# Nanobody design against a Staphylococcus LysR family HTH-type transcriptional regulator

Target: MKIIQLEYFLAIVKYNSFTKAAQFLHISQPSLTATIKKMEADLGYDLFTRSTKDIKITEKGIQFYRYASELVSTISIHDGKNV

Starting nanobody, numbered sequentially: QVQLQESGGGLVQAGGSLRLSCAASGSISNMYYMGWYRQAPGKEREFVAAILGSGSTNYADSVKGRFTISRDNAKNTVYLQMNSLKPEDTAVYYCAVIPYADIFKRYWGQGTQVTVSS

The two are predicted to dock like this:
């Protein structure tokens, strides 16, 4: 998983909208969607449900968000070393 | 708790260059997003440039090719190199940051004046 994929995921969490997240990131919505789909394929589970009404973060998405938040905090403490 | 201090503004002739700096300090240091905005008198604040933790950058169309954003993570500082300045770049420039620790909080600096004379 690449840091850019995490950053795109965090934008969707922040705005609760693929459209608004794509606007914030200055990328197309199809590019954002493709990046998230690849991230989900690599993880082996969905991070978001995609209904015609609303996007929702999944239970696995919430767990991933908590893990990613802890990982970023650890990297900051360790002078940016990857683990 | 993040405090932002912009510097590097001033008066410059058209065609000139300036480099803005914004140092972030306080208890939160790891930044998801660092960016620059500007506001001319009587205008709304507008986006200029941003850089993500990954190094990915984005620019407003009006500044592409003239401005370069960069960051120094060790100093927790974002820079804006402004070349080929035009009178229409005259504005107060604000830095903004979003920390990874709380992606729902955006912190703003107090601003630095840039004045480009013809």
């Amino acid at each position: 998983m690449k840091i850019i994929q995490l950053e795109y995921f965090l934008a969707i969490v922040k705005y609760n909208s693929f459209t608004k997240a794509a606007q914030f990131l200055h990328i197309s919505q199809p590019s954002l969607t493709a990046t998230i789909k690849k991230m989900e394929a690599d993880l082996g589970y969905d991070l978001f449900t995609r209904s015609t009404k609303d996007i929702k973060i999944t239970e696995k998405g919430i767990q991933f968000y908590r893990y990613a938040s802890e990982l970023v905090s650890t990297i900051s403490i360790h002078d940016g070393k990857n683990v | 708790q993040v405090q932002l201090q912009e510097s590097g503004g001033g008066l410059v002739q058209a065609g000139g260059s300036l480099r803005l700096s914004c140092a972030a300090s306080g208890s939160i240091s790891n930044m998801y997003y660092m960016g620059w905005y500007r506001q001319a008198p009587g205008k709304e604040r507008e986006f200029v440039a941003a850089i993500l933790g990954s190094g990915s950058t984005n620019y407003a169309d009006s500044v592409k090719g003239r401005f370069t954003i960069s960051r120094d993570n060790a100093k927790n500082t974002v820079y804006l190199q402004m070349n080929s300045l035009k009178p229409e770049d005259t504005a107060v420039y604000y830095c903004a940051v979003i920390p990874y620790a709380d992606i729902f909080k955006r912190y703003w600096g107090q601003g630095t004046q840039v004045t480009v004379s013809s």

All structures and binding outcomes here were computed, and none was measured experimentally.

## CDR1 and CDR2 around target Glu7

The first variant changed binder tyrosine 32 to phenylalanine. Tyr32, in CDR1, hydrogen-bonded to the backbone of target Glu7 and Ala11 and rested against Glu7, Leu10 and Phe24. The predicted verdict was a large loss. No reliable binding position emerged. Phenylalanine lacks only the hydroxyl, so that group's hydrogen bonds were probably essential.

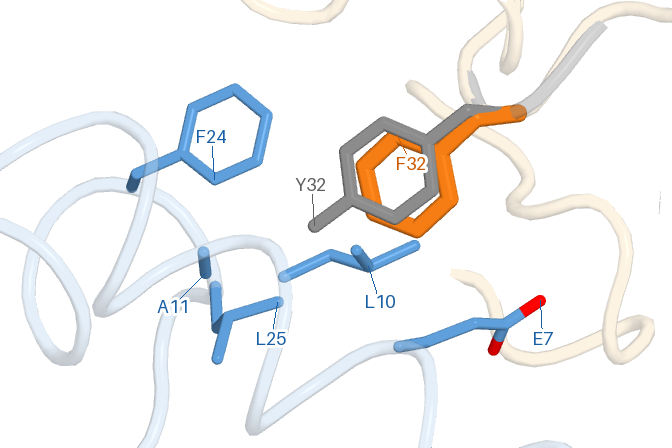
Tyrosine 32 to phenylalanine, overlaid on the earlier pose near target Glu7, Ala11 and Phe24, with the old side chain gray, the new one orange and target residues blue. Only one of the repeated predictions is pictured each time, with dashes for its possible hydrogen bonds; the discussion ignores those that don't recur across predictions.

Binder glycine 53, whose backbone in CDR2 hydrogen-bonded to target Glu7, was changed to alanine. Binding dropped, per the model. The bond survived, but binder Phe104 lost contact with target Val13. Even a methyl group may have nudged the nanobody out of register.

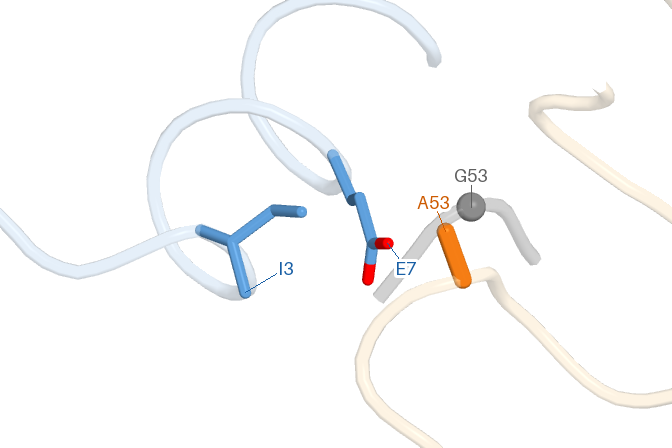
Glycine 53 to alanine, with target Ile3 and Glu7.

Binder tyrosine 32 to leucine replaced the ring and hydroxyl that met target Glu7, Leu10, Ala11 and Phe24. Against the running best, it likely lost heavily on binding. The complex could not be modelled with confidence, suggesting that hydrophobic bulk could not substitute for the hydrogen bonds.

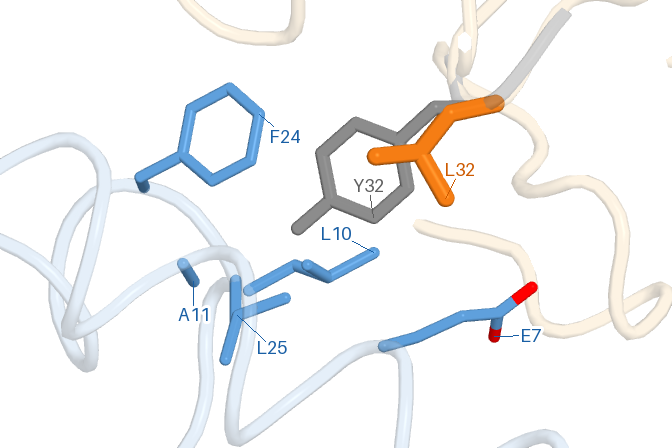
Tyrosine 32 to leucine, overlaid on the earlier pose near target Leu10, Ala11 and Phe24.

Binder glycine 53 to histidine put a ring where the backbone bonded to target Glu7. Binding was expected to be much weaker than the running best's. No dependable pose was found, plausibly because a site that disfavored alanine had even less room for histidine.

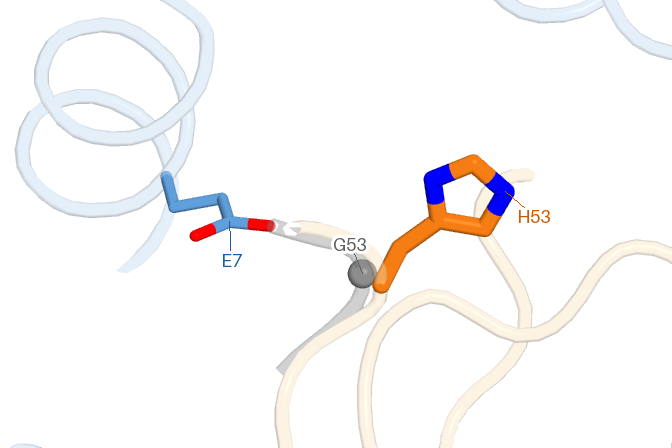
Glycine 53 to histidine, overlaid on the earlier pose beside target Glu7.

Binder tyrosine 32 to arginine placed a positive charge at the contact with target Glu7, Leu10, Ala11 and Phe24. The computed verdict was a large loss, with no settled pose. Arginine can donate hydrogen bonds, but this site apparently required a hydroxyl held in place by a rigid ring.

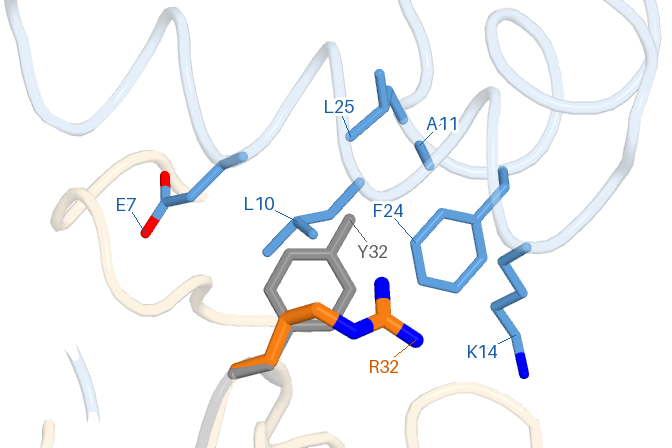
Tyrosine 32 to arginine, overlaid on the earlier pose near target Glu7, Lys14 and Phe24.

## The edge near the target's C-terminus

Binder serine 29, in CDR1, only grazed target Ser76 and was changed to glutamate. Predicted binding rose, and this variant became the running best. Glu29 made no persistent contact with the target, so the contacts did not explain the gain.

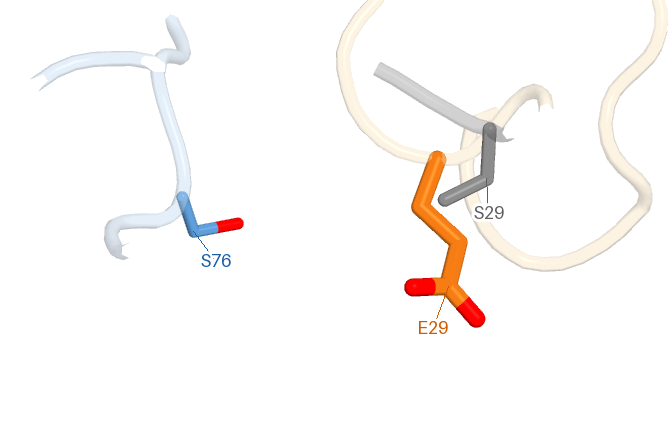
Serine 29 to glutamate, with target Ser76.

With Glu29 carried forward, binder asparagine 30 to glycine removed a CDR1 side chain that now lightly brushed target Val72, Ser73 and Ser76. Against the running best, it likely lost by a wide margin. The pose shifted, Gly30 just reached target Ile77, and binder Tyr100 stopped resting against Glu7. Asparagine may have steadied the loop more than its light contacts implied.

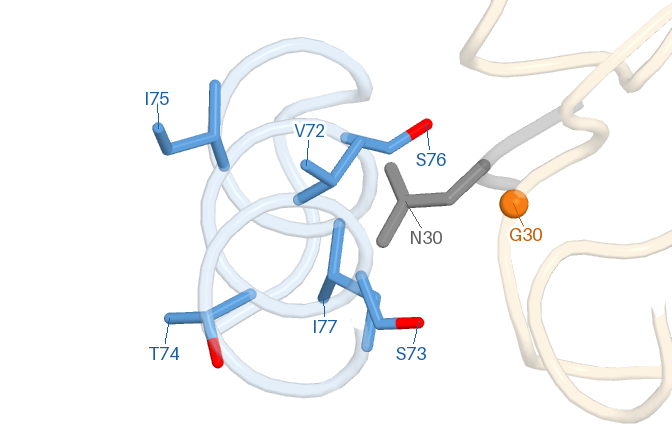
Asparagine 30 to glycine, with target residues Val72 through Ile77.

Binder alanine 101 to serine added a hydroxyl at a CDR3 position with no lasting target contact. Expected binding was on par with the running best's, and the edit was not kept. Ser101 only skimmed target Ser73, probably too little to matter.

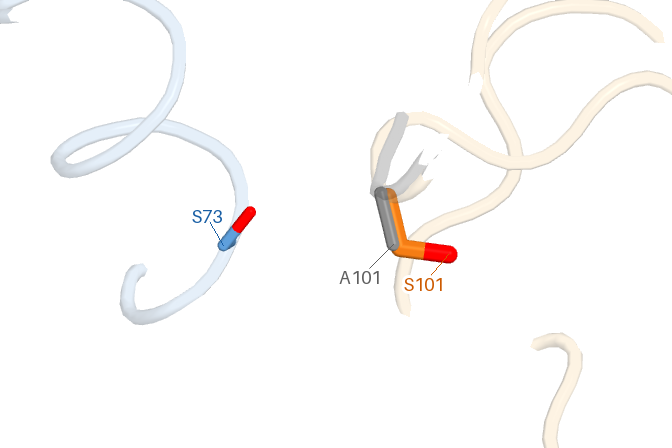
Alanine 101 to serine, with target Ser73.

## CDR2 and CDR3 across the helical face

Binder glycine 53 to aspartate introduced an acid beside the backbone bond to target Glu7. The predicted verdict was a large loss, and the pose was uncertain. Repulsion from Glu7 may have contributed, but the alanine and histidine results pointed to crowding as the shared problem.

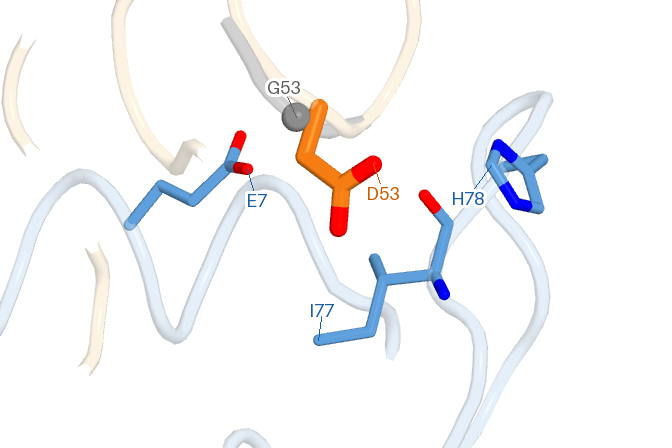
Glycine 53 to aspartate, overlaid on the earlier pose near target Glu7, Ile77 and His78.

Binder asparagine 58, in CDR2, hydrogen-bonded to the backbone of target Leu25 and lay against His26. It was shortened to serine. Binding fell sharply, per the model, and no trustworthy pose remained. Serine was probably too short for a loop contact on which this version of the design depended.

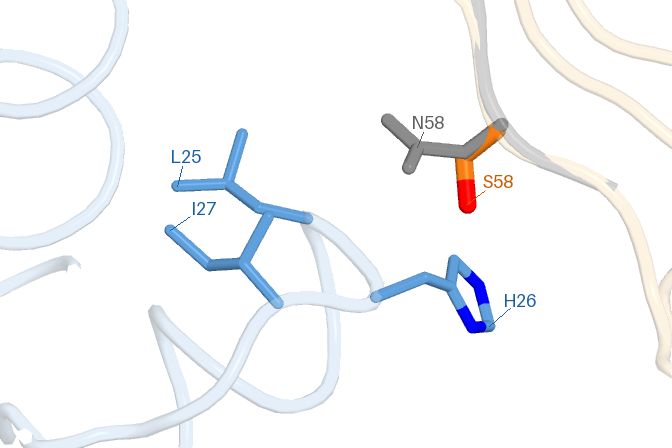
Asparagine 58 to serine, overlaid on the earlier pose near target Leu25, His26 and Ile27.

Binder tyrosine 100 to histidine altered a CDR3 residue that hydrogen-bonded to target Glu7 and pressed against Glu7, Leu10 and Val72. Against the running best, it likely lost heavily. The model could not place the nanobody reliably. The shorter side chain may have been unable to reach either these partners or alternatives.

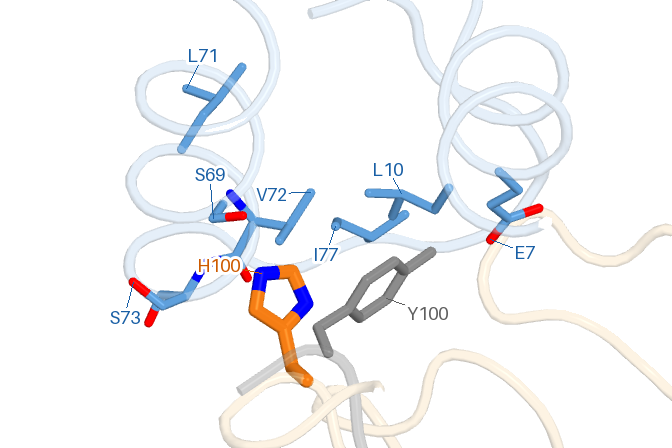
Tyrosine 100 to histidine, overlaid on the earlier pose near target Glu7, Leu10 and Val72.

Binder phenylalanine 104, which covered target Val13 and Lys14 from CDR3, was changed to leucine. Expected binding was far weaker than the running best's, with no convincing pose. Leucine kept the hydrophobic character, so the ring's size or flat shape probably mattered.

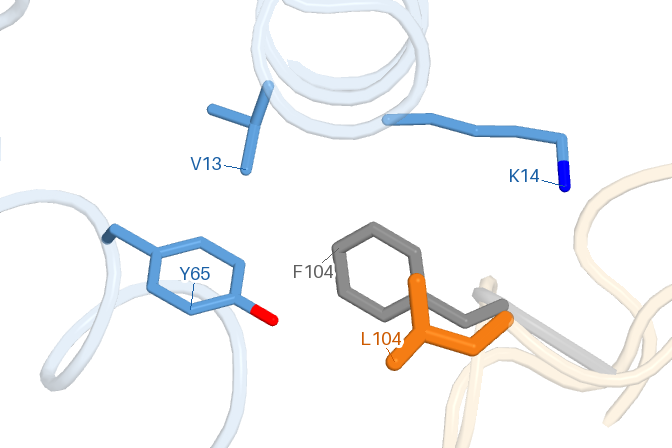
Phenylalanine 104 to leucine, overlaid on the earlier pose near target Val13, Lys14 and Tyr65.

Binder phenylalanine 104 to alanine cut the same side chain over target Val13 and Lys14 down to a methyl. The computed verdict was a large loss. The pose was again unresolved, consistent with this patch needing broad nonpolar cover.

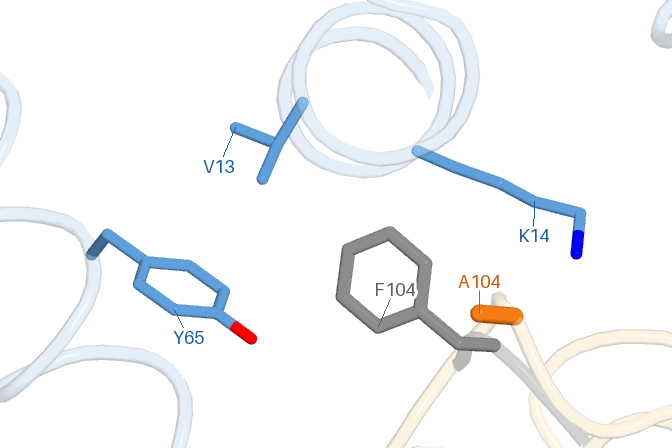
Phenylalanine 104 to alanine, overlaid on the earlier pose near target Val13, Lys14 and Tyr65.

Binder serine 54, in CDR2, touched target Ile3 and Ile4 and hydrogen-bonded to Glu7 through both backbone and side chain. It was changed to methionine. Modelled binding dropped steeply, leaving no reliable pose. Methionine gave up the hydroxyl and added bulk, and either change could have disturbed the hold on Glu7.

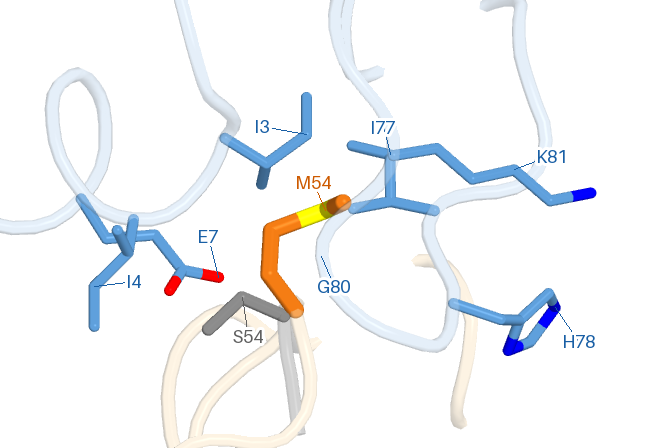
Serine 54 to methionine, overlaid on the earlier pose near target Ile3, Ile4 and Glu7.

## Around target Lys14, His26 and Val72

Binder arginine 106 to aspartate reversed the charge of a CDR3 residue that made only glancing contact with target Tyr15 and Phe24. Against the running best, it likely won on binding by a wide margin, and it became the new running best. Asp106 formed a salt bridge with target Lys14, which binder Ile98 now also touched. Binder Asn58 moved its hydrogen bond from the backbone of target Leu25 to that of His26, and binder Ser54 lost contact with Ile4. The gain probably came from replacing like charges near Lys14 with an attractive pair.

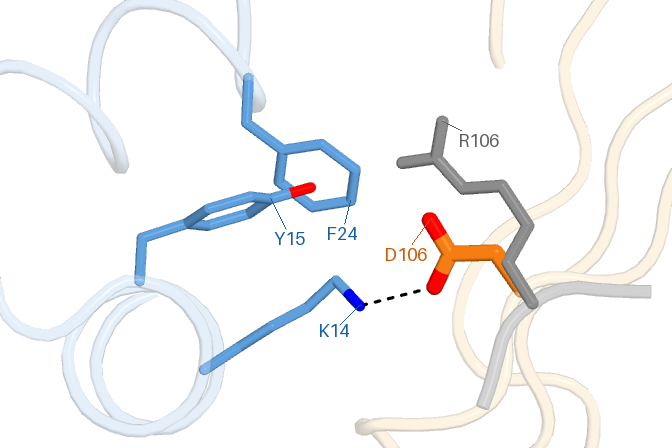
Arginine 106 to aspartate, with target Lys14, Tyr15 and Phe24.

Binder asparagine 58 to serine was tried again, now alongside Glu29 and Asp106, where Asn58 rested against target His26 and bonded to its backbone. Expected binding was on par with the running best's, and the edit was not kept. Ser58 lost the bond but still touched His26. The salt bridge may have made a previously important contact dispensable.

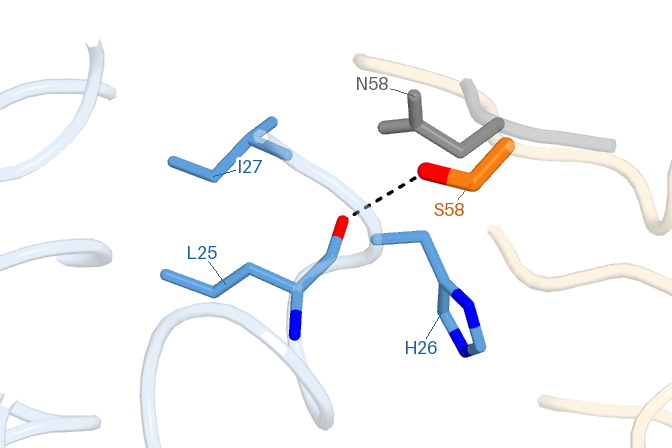
Asparagine 58 to serine in the Asp106 design, with target Leu25, His26 and Ile27.

Binder tyrosine 100 to lysine replaced the ring that bonded to target Glu7 and lay against Glu7, Leu10 and Val72. The predicted verdict was neutral, so Tyr100 stayed. Lys100 hydrogen-bonded to the backbone of target Val72 and Ile75, touched Val72 and Ser73, and bonded to Ser73 through its own backbone. Binder Glu29 and the backbone of Tyr59 gained hydrogen bonds to target His78 and His26 respectively, while binder Ile103 lost contact with Val13. The new contacts apparently offset the old. Histidine had been tried without Asp106, so lysine's reach could not be separated from help by the salt bridge.

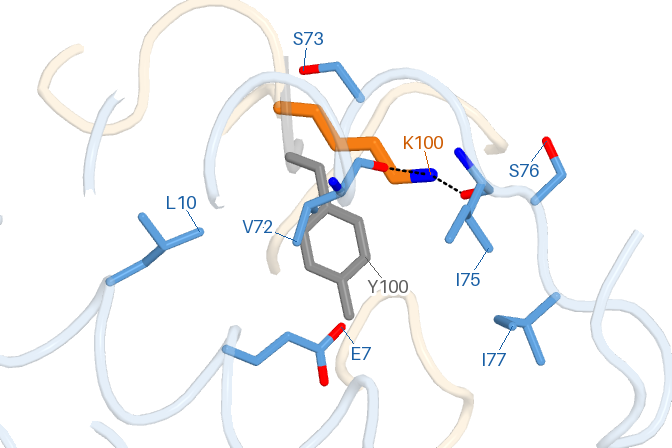
Tyrosine 100 to lysine, with target Glu7, Leu10, Val72, Ser73 and Ile75.

## The resulting interface

The best design overall carried serine 29 to glutamate and arginine 106 to aspartate. It was predicted to bind far better than the start, with a confidently modelled interface.

Final nanobody: QVQLQESGGGLVQAGGSLRLSCAASGSIENMYYMGWYRQAPGKEREFVAAILGSGSTNYADSVKGRFTISRDNAKNTVYLQMNSLKPEDTAVYYCAVIPYADIFKDYWGQGTQVTVSS

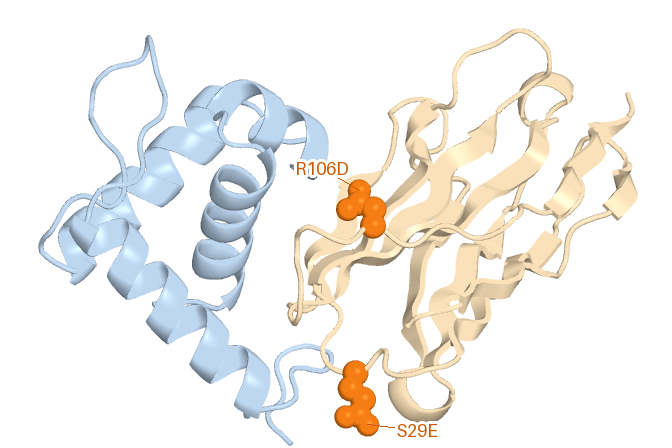
The final complex, with the target pale blue, the binder pale orange and the side chains that differ from the start as orange spheres.

The predictions favored a binder built around target Glu7 and Lys14. Around Glu7, they favored tyrosine at binder position 32 for its ring and hydroxyl, glycine at 53 for a close approach, and small, polar serine at 54. At Lys14, they favored aspartate at binder 106, with aromatic Phe104 covering Val13 and Lys14. Binder Ile98 and Ile103 added nonpolar contact there, and Tyr33, Phe47 and Leu52 met target Phe24, His26 and Leu25 respectively, though none of these five was varied.

At the edge, the model preferred binder Asn30, which ended up hydrogen-bonded to target Ser76, and Glu29, for unclear reasons. Position 101 accepted alanine or serine. With Asp106 present, position 58 accepted asparagine or serine, and position 100 tyrosine or lysine.

The predictions argued against replacing binder Tyr32, adding a side chain at 53, shrinking Phe104, or keeping a positive charge at 106. Glycine at 30 and methionine at 54 were also disfavored, as were serine at 58 and histidine at 100 in a design lacking the salt bridge.